Redesigning a minibinder against protein phosphatase methylesterase 1

The target was protein phosphatase methylesterase 1 from Schizosaccharomyces pombe.

Target sequence: MAFRKEELSQTLYENESEQSSETKELMLNNEESLSDWRNYFDEKLTIPGESGALNGTINGYLTLPQPDGCLLVLQHGAGSSAMSFAPVTQELLSNSDNKVGFLALDLRAHGETTLEPESDMSLETLSKDFTHAVSYVQRMFELDEKIILVGHSLGGAICAYCAFQKTIPNTSGLVVIDVVEGTAMEALGFMKTYLSNRPTSFKSIDDAISWHIKTLVTRNRLSACITVPSLLVQQEDGTFVWRTDLYKTSPYWMDWFKGLSDKFLRAPYGRMLIVAGTDRLDKTLTIGQMQGKYQLEILPETGHFVHEDVPAKISSLLLNFWHRNQPLVLPPKVGATPVLQ

Starting binder: DDDLPLFYFKPDLEDLPDIKDGFVGIGIFKNPENPKEAIVILIKLEDGKEKEKILTVDYDESLSGDEIMKKVEEKLTPEEIEKLKRFMRLIHIL

Backbone model:
């Protein structure tokens, strides 16, 4: 018997006196409705690959900015999806009076993106995909608003690469979430163990969500209900397997993060780095912070998926960053502007 | 099934050649003799040598991983807590 989304949601909110345990169970039972992208974005985009749609498409989600706003371009990390940012966009919609727009993209071999070959996961290829998708959206919707690049982990490395190389017009800021070159290199030694220890399949989406909470991948159950379904593909036998075969990406791991600190520090825009816990910066980033080259935010009660763990705080940080990094509008020079009207 | 870990992560130390100190592994198991407890085994390196630290914490099936780890932290020094948090962040870096 299928639950009707609207009826179950009403039941949850109309019974305040009995909400603790039952509300959690009912929200878990409504995971498909919580993971519907329509709750977080206005449009779903199918962006033809650079060589045309016959070589695959890039999946994205879009909410257009208002005039005088900005577009946040949101790039998830390896093994995640564009829906990783859905909890943040929900908070931004509540807090920004709809002036901030969003573009969230599925990487090659992730989510609903179908670009071929999926095996080419080099930083250069991923950055070309990213640049192409952003450029396509800017042209299709005739967007001339400023862009802030926001990347999580591998997505941070992609955004820093594109910012440093200046591949995306109208970029005004760079935000990197929970990736630092030195720490990333250290963590690669744990990566093979992580991938070999995690389940190869789940019997249900609920089991996958519970696993993420039990093993501390995600600390925020509401966020996990929103994001985890997008990580999985249902097999013919009804089980759910990972959409992305991360172990096959291992030849690229070092090159993803090599030079990240330098690229971040040399990007010619306002910059913010958000890190979980009290992780230490590498020497290069420590010097850069002391020189005032970027804004550092440390969120000590979060895991690696900072933006999923504390989406309200991340929303606040992104809005404040946008306001601090708006370009100055200089008045027209008196007598210097031709009176050609 | 009752013998399966609630959580288990132990790397091949050959994959960690540059790590000489700090936590590198964790196992969390239901206590077979007391269903209201979990046994926690922390694996650490001290000067490159593997050591274990074994704890018990209050447990029930409703606890999240974060709730279990907070109980573990209550039994650690502040220095150990910081090292454990750093380790837990490293294993989820993608």
């Amino acid at each position: 018997m299928a639950f009707r989304k609207e009826e179950l949601s009403q039941t949850l909110y109309e019974n305040e006196s009995e909400q603790s345990s039952e509300t959690k169970e009912l929200m878990l039972n409504n995971e498909e409705s919580l993971s519907d992208w329509r709750n977080y974005f206005d449009e779903k985009l199918t962006i033809p690959g650079e060589s045309g749609a016959l070589n695959g498409t890039i999946n994205g989600y879009l909410t257009l900015p208002q005039p005088d706003g900005c577009l946040l371009v949101l790039q998830h990390g390896a093994g995640s999806s564009a829906m990783s940012f859905a909890p943040v966009t929900q908070e931004l919609l509540s807090n920004s009076d709809n002036k901030v727009g969003f573009l969230a993209l599925d990487l090659r071999a992730h989510g609903e993106t179908t670009l071929e070959p999926e095996s080419d996961m080099s930083l250069e290829t991923l950055s070309k995909d990213f640049t192409h998708a952003v450029s396509y959206v800017q042209r299709m919707f005739e967007l001339d608003e400023k862009i802030i690049l926001v990347g999580h982990s591998l997505g941070g490395a992609i955004c820093a690469y594109c910012a440093f190389q200046k591949t995306i017009p109208n970029t005004s800021g760079l935000v990197v979430i929970d990736v630092v070159e030195g720490t990333a290199m250290e963590a690669l030694g744990f990566m093979k163990t992580y991938l070999s220890n995690r389940p190869t399949s789940f019997k249900s989406i609920d089991d996958a969500i519970s696993w993420h909470i039990k093993t501390l991948v995600t600390r925020n159950r509401l966020s996990a209900c929103i994001t985890v379904p997008s990580l999985l593909v249902q097999q013919e036998d009804g089980t759910f397997v990972w959409r992305t075969d991360l172990y096959k990406t291992s030849p690229y791991w070092m090159d993803w993060f090599k030079g990240l600190s330098d690229k971040f520090l040399r990007a010619p825009y306002g910059r913010m780095l958000i890190v979980a816990g009290t992780d230490r910066l590498d020497k290069t980033l420590t010097i850069g912070q002391m020189q005032g080259k970027y804004q550092l935010e440390i969120l000590p009660e979060t895991g690696h998926f900072v933006h999923e763990d504390v989406p309200a705080k991340i929303s606040s940080l992104l809005l404040n960053f946008w306001h601090r990094n708006q370009p100055l509008v200089l008045p027209p020079k008196v007598g210097a502007t031709p009176v050609l009207q | 099934d009752d013998d399966l870990p609630l959580f288990y992560f132990k790397p091949d130390l050959e994959d960690l050649p540059d790590i000489k100190d700090g936590f590198v592994g964790i196992g969390i198991f239901k206590n077979p003799e007391n269903p209201k407890e979990a046994i926690v085994i922390l694996i650490k390196l001290e000067d490159g040598k593997e050591k274990e630290k074994i704890l018990t914490v209050d447990y029930d099936e409703s606890l999240s991983g974060d709730e279990i780890m907070k109980k573990v932290e209550e039994k650690l020094t502040p220095e150990e807590i910081e090292k454990l948090k750093r380790f837990m962040r490293l294993i989820h870096i993608l």

All structures and effects on binding described here were computed, not measured.

The first candidate carried Pro11→Arg and Leu90→Ile, which I'd call a predicted loser against the starting template. Position 11, in a binder loop, traded the target's Thr193 for Phe190. In the binder's second helix, Ile90 kept the target's Ala187 and Phe190 but lost Glu186, while the binder's Ile19 left Phe190. Poorer packing may have outweighed the hydrogen bonds gained near the binder's C-terminus.

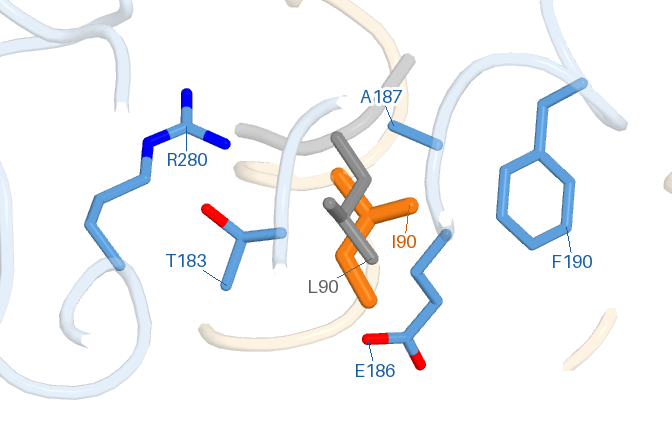
Leu90→Ile beside the target's Glu186, Ala187 and Phe190, with the old side chain gray, the new one orange and target residues blue. Each close-up shows one of several predicted models, with close polar atoms joined by dashes; only those that persist from model to model count as bonds in the text.

Tyr8→Phe, Met69→Lys and Ile93→His probably left the binder holding the target less tightly, by prediction. Phe8, in the first strand, lost a backbone hydrogen bond to the target's Asn197. Lys69, in the first helix, still lay against the target's Leu216 but brought positive charge near Arg219, a plausible penalty. His93, in the C-terminal tail, hydrogen-bonded to the target's His304 but lost the backbone bond to Ser153.

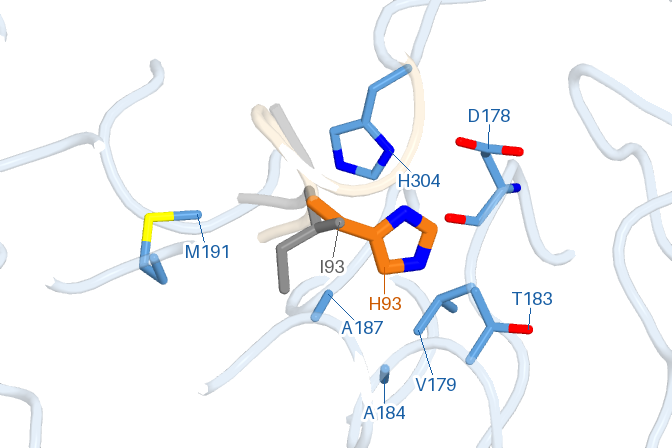
Ile93→His among the target's Ala184, Ala187 and His304.

With Phe9→Asn, Arg86→Asn and Ile93→Glu, predicted affinity stayed about where it was. Asn9 exchanged aromatic contact with the target's Phe190 and Tyr194 for a hydrogen bond to the Phe190 backbone. Asn86, in the second helix, gave up a salt bridge to the target's Glu186. Glu93 formed one with Arg280, though close to the like-charged Asp178. Gains and losses may have cancelled, and the template stayed.

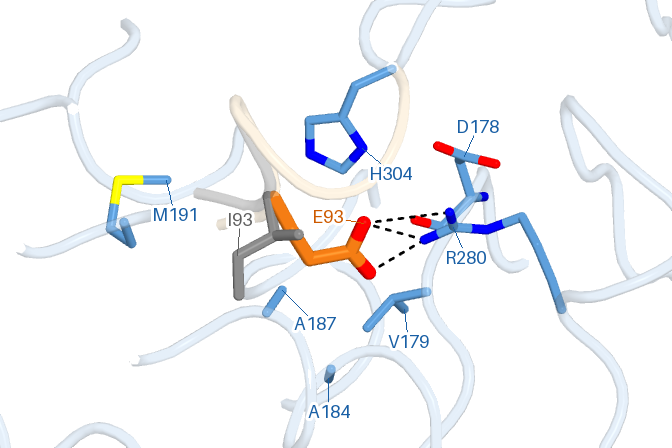
Ile93→Glu with the target's Asp178, Ala184, Ala187 and Arg280.

I'd call Leu16→Val, Asp66→Ser and Arg86→Pro neutral for predicted binding. The smaller Val16 still reached the target's Gly189 and Phe190 from its loop. Ser66 lost the salt bridge to the target's Arg219, and Pro86 lost the one to Glu186, resting against Asp279 instead. Neither bridge seemed essential, although new contacts from the binder's Ile91 and His92 may have compensated.

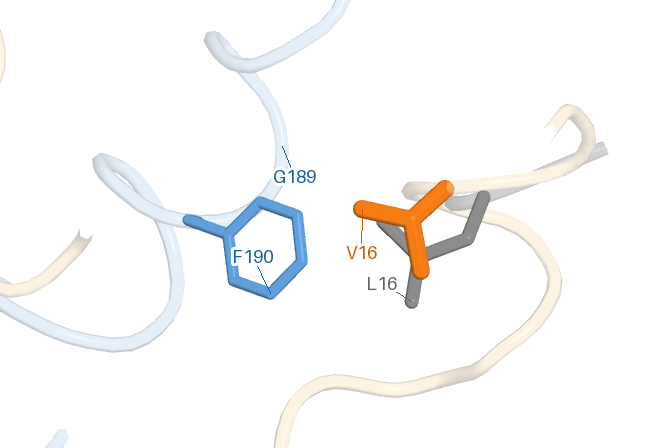
Leu16→Val next to the target's Gly189 and Phe190.

Glu82→Lys and Met88→Lys, both in the second helix, probably loosened the modelled binding. Position 82 had no consistent target contact before or after, and Met88 had only grazed the target's Leu216, which Lys88 no longer did. Elsewhere, the binder's Glu61 and Leu63 lost backbone hydrogen bonds to the target's Lys214. The substituted residues' own contacts did not explain the decline.

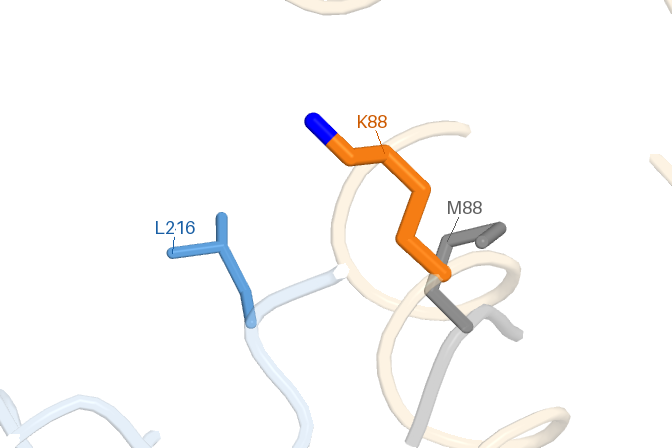
Met88→Lys near the target's Leu216.

With Arg89→Ser and Leu90→Met, computed affinity was little changed. Arg89, in the second helix, had lain along the target's Ala276 and Gly277 and formed a salt bridge with Asp279. Serine replaced these with a hydrogen bond to Asp279 and a backbone bond to Arg280, suggesting that this site did not require a positive charge. Met90 preserved leucine's contacts with the target's Glu186, Ala187 and Phe190.

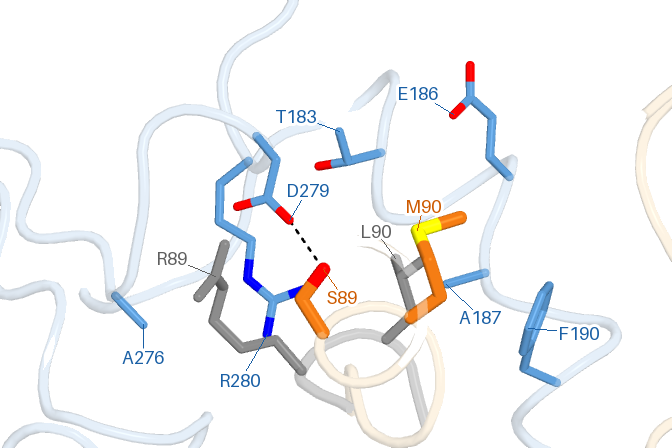
Arg89→Ser and Leu90→Met with the target's Glu186, Ala187, Phe190, Asp279 and Arg280.

I'd call Asp18→Glu and Ile93→Val a draw in the predictions. Loop position 18 stayed clear of the target. Val93, a carbon smaller than isoleucine, kept the backbone hydrogen bonds to the target's Ser153 and His304 and the contact with Ala187, so that carbon had apparently contributed little. The starting binder remained the template.

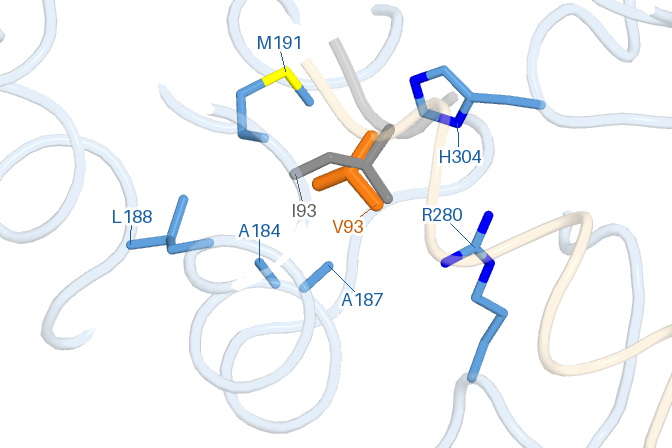
Ile93→Val beside the target's Ala184, Ala187 and His304.

Pro11→Ala and Ile93→Phe probably tightened binding, according to the model. Ala11 only brushed the target's Thr193, where proline had made firmer contact. Phe93 lost the backbone bond to the target's Ser153 but kept His304 and Ala187, and its ring extended to Val179, Ala184, Met191 and Phe257. Better filling of this largely nonpolar pocket was the likeliest explanation, though the substitutions were not tested apart. Both entered the template.

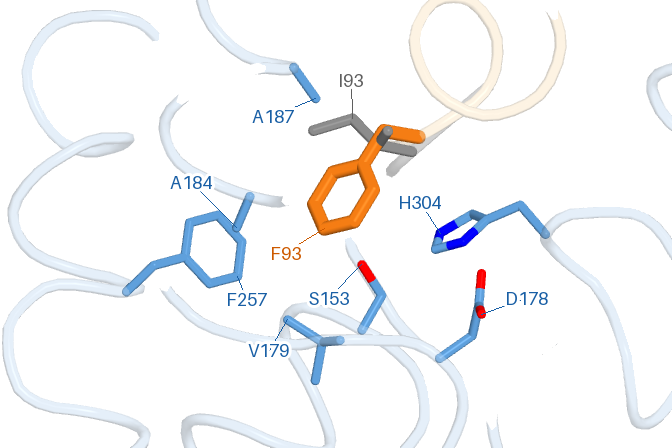
Ile93→Phe surrounded by the target's Val179, Ala184, Ala187, Phe257 and His304.

With Phe7→Leu, Phe9→Asn and Asp12→Glu, expected affinity fell relative to the new template. Leu7 kept the first strand's contact with the target's Thr215, and Glu12, like aspartate, only skimmed Thr193. Asn9 retained the target's Tyr194 but lost Phe190 and Thr193, without the hydrogen bond it had made earlier. The binder's Phe93 also lost the target's Met191. Since Asn9 had appeared in a neutral candidate, I would not blame it alone.

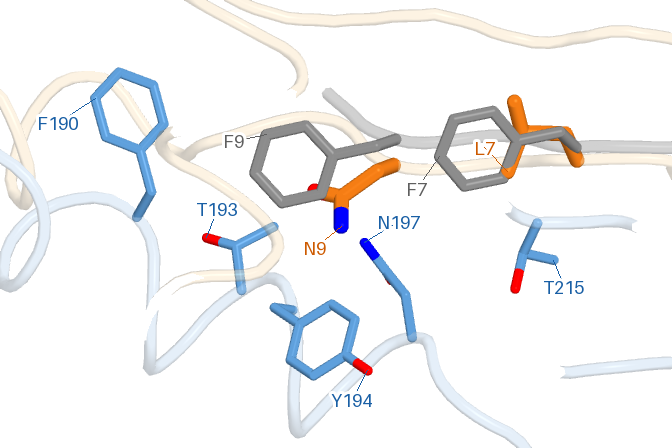
Phe7→Leu and Phe9→Asn with the target's Phe190, Thr193, Tyr194 and Thr215.

I'd call Asp66→Glu, Arg89→Tyr and Leu94→Phe a predicted winner. The longer Glu66 kept its salt bridge to the target's Arg219 and added close contact with that residue. Tyr89 gave up a salt bridge but hydrogen-bonded to the target's Asp178 and Asp279, fitting among Thr183, Ala276, Thr278 and His304. Tyrosine offers both a broad ring and a hydrogen-bond donor, which plausibly suited this acidic site.

At the C-terminus, Phe94 kept leucine's contacts with the target's Met191 and Trp253 and added Leu246 and Trp256, a hydrophobic cluster well matched to an aromatic ring. The three substitutions shared the credit, and all joined the template.

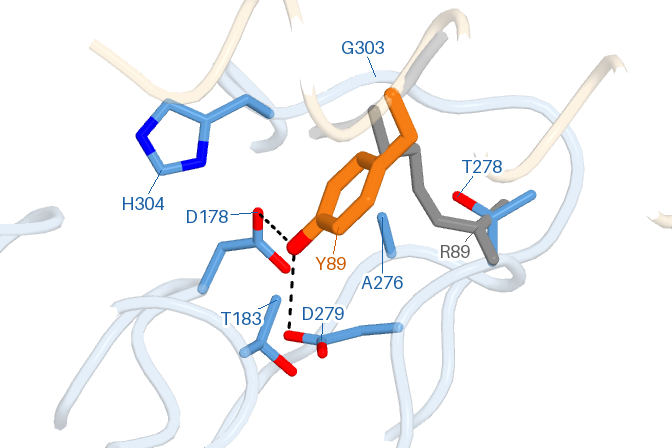
Arg89→Tyr among the target's Asp178, Thr183, Ala276, Thr278, Asp279 and His304.

Phe9→Thr and Glu61→Asp probably left modelled binding about as tight as before. Thr9 abandoned the target's Phe190, Thr193 and Tyr194 and hydrogen-bonded to Asn197, while the binder's Ile19 regained Phe190, perhaps offsetting the missing ring. Asp61 kept its loop's bond to the target's Lys214, unsurprisingly for an interaction made through the backbone. The template was retained.

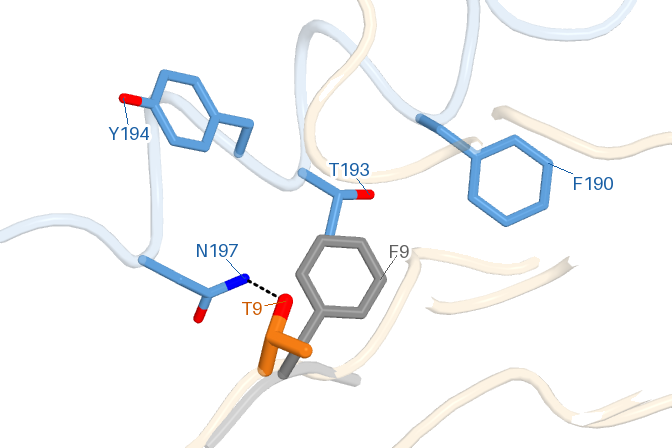
Phe9→Thr with the target's Phe190, Thr193, Tyr194 and Asn197.

With Arg86→Gln, Phe87→Leu and Phe94→Ile, predicted affinity decreased. Gln86 lost the salt bridge to the target's Glu186 and a hydrogen bond to the Thr278 backbone, while Leu87 still met Phe190. Ile94 kept the target's Met191 and gained Ala78 and a backbone bond to His304, but lost Leu246, Trp253 and Trp256. I suspected that lost hydrophobic contact most, because earlier neutral candidates had also lacked the Glu186 bridge.

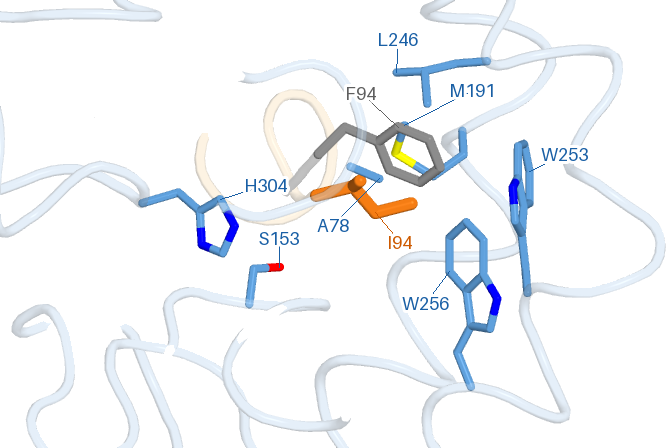
Phe94→Ile with the target's Ala78, Met191, Leu246, Trp253, Trp256 and His304.

I'd call Pro5→Val, Phe9→Thr and Gly65→Pro about even with the template for computed binding. Val5, in the N-terminal loop, came just within reach of the target's Lys214, and Thr9 again traded its packing for a hydrogen bond to Asn197. In the first helix, Pro65, which has no amide hydrogen, lost glycine's backbone bond to the target's Ile213 and leaned on Lys214 and Leu216. The binder's Glu61 and Leu63 also lost their bonds to Lys214.

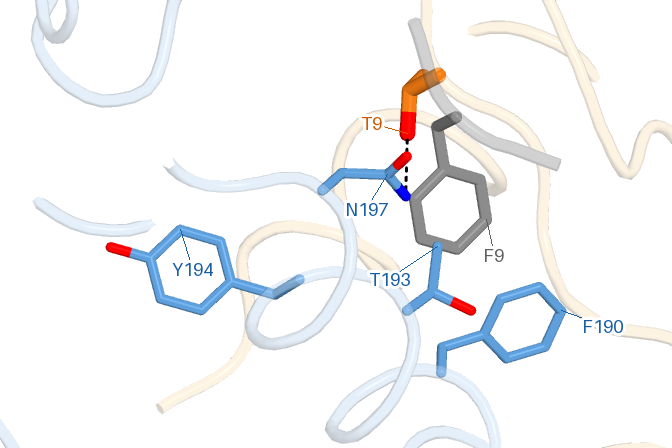
Phe9→Thr shown against the target's Phe190, Thr193, Tyr194 and Asn197.

Gly65→Pro and Arg86→Lys probably made little difference to predicted binding. Pro65 repeated its exchange of hydrogen bonding for nonpolar contact, again with loss of the neighboring bonds to the target's Lys214, which therefore looked replaceable. Lys86 preserved the salt bridge to the target's Glu186 and touched Asp279, but no longer bonded to the Thr278 backbone. Neither substitution was adopted.

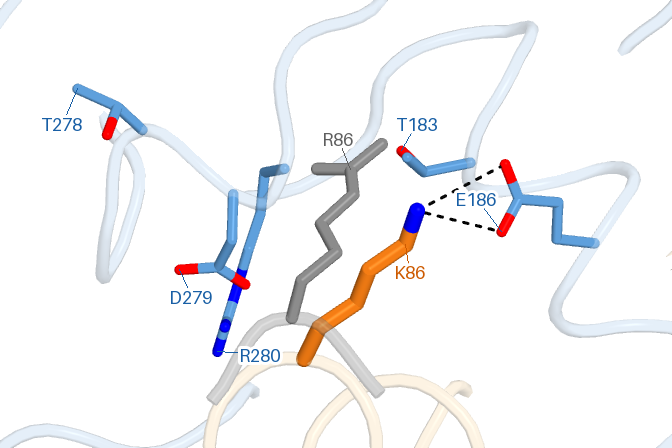
Arg86→Lys near the target's Glu186, Thr278, Asp279 and Arg280.

The best design was thus the tenth candidate, carrying Pro11→Ala, Asp66→Glu, Arg89→Tyr, Ile93→Phe and Leu94→Phe. It was predicted to bind far better than the starting binder, with a confidently modelled interface.

Final binder: DDDLPLFYFKADLEDLPDIKDGFVGIGIFKNPENPKEAIVILIKLEDGKEKEKILTVDYDESLSGEEIMKKVEEKLTPEEIEKLKRFMYLIHFF

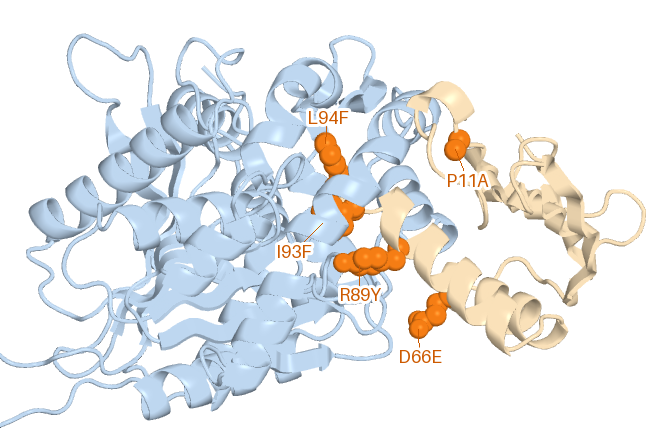
The whole final complex, with the target pale blue, the binder pale orange and side chains that differ from the start as orange spheres.

For this target, the predictions favored aromatic residues near the binder's C-terminus: Phe93 against the target's Val179, Ala184, Ala187 and Met191, Phe94 against Leu246, Trp253 and Trp256, and Tyr89 hydrogen-bonding to Asp178 and Asp279. Around these, the binder's hydrophobic Leu16, Phe87, Leu90 and Ile91 covered the target's Phe190, His92 sat against Tyr194, Leu216 and Val217, and an acidic residue at binder position 66 complemented Arg219. Binder positions 9, 65 and 86 accepted quite different side chains in neutral candidates.

The predictions argued against lysine at binder position 69, near the target's Arg219, and against isoleucine at positions 90 and 94, while smaller or polar residues at 93 brought no gain. Because substitutions always came in groups, each of these preferences remained an inference.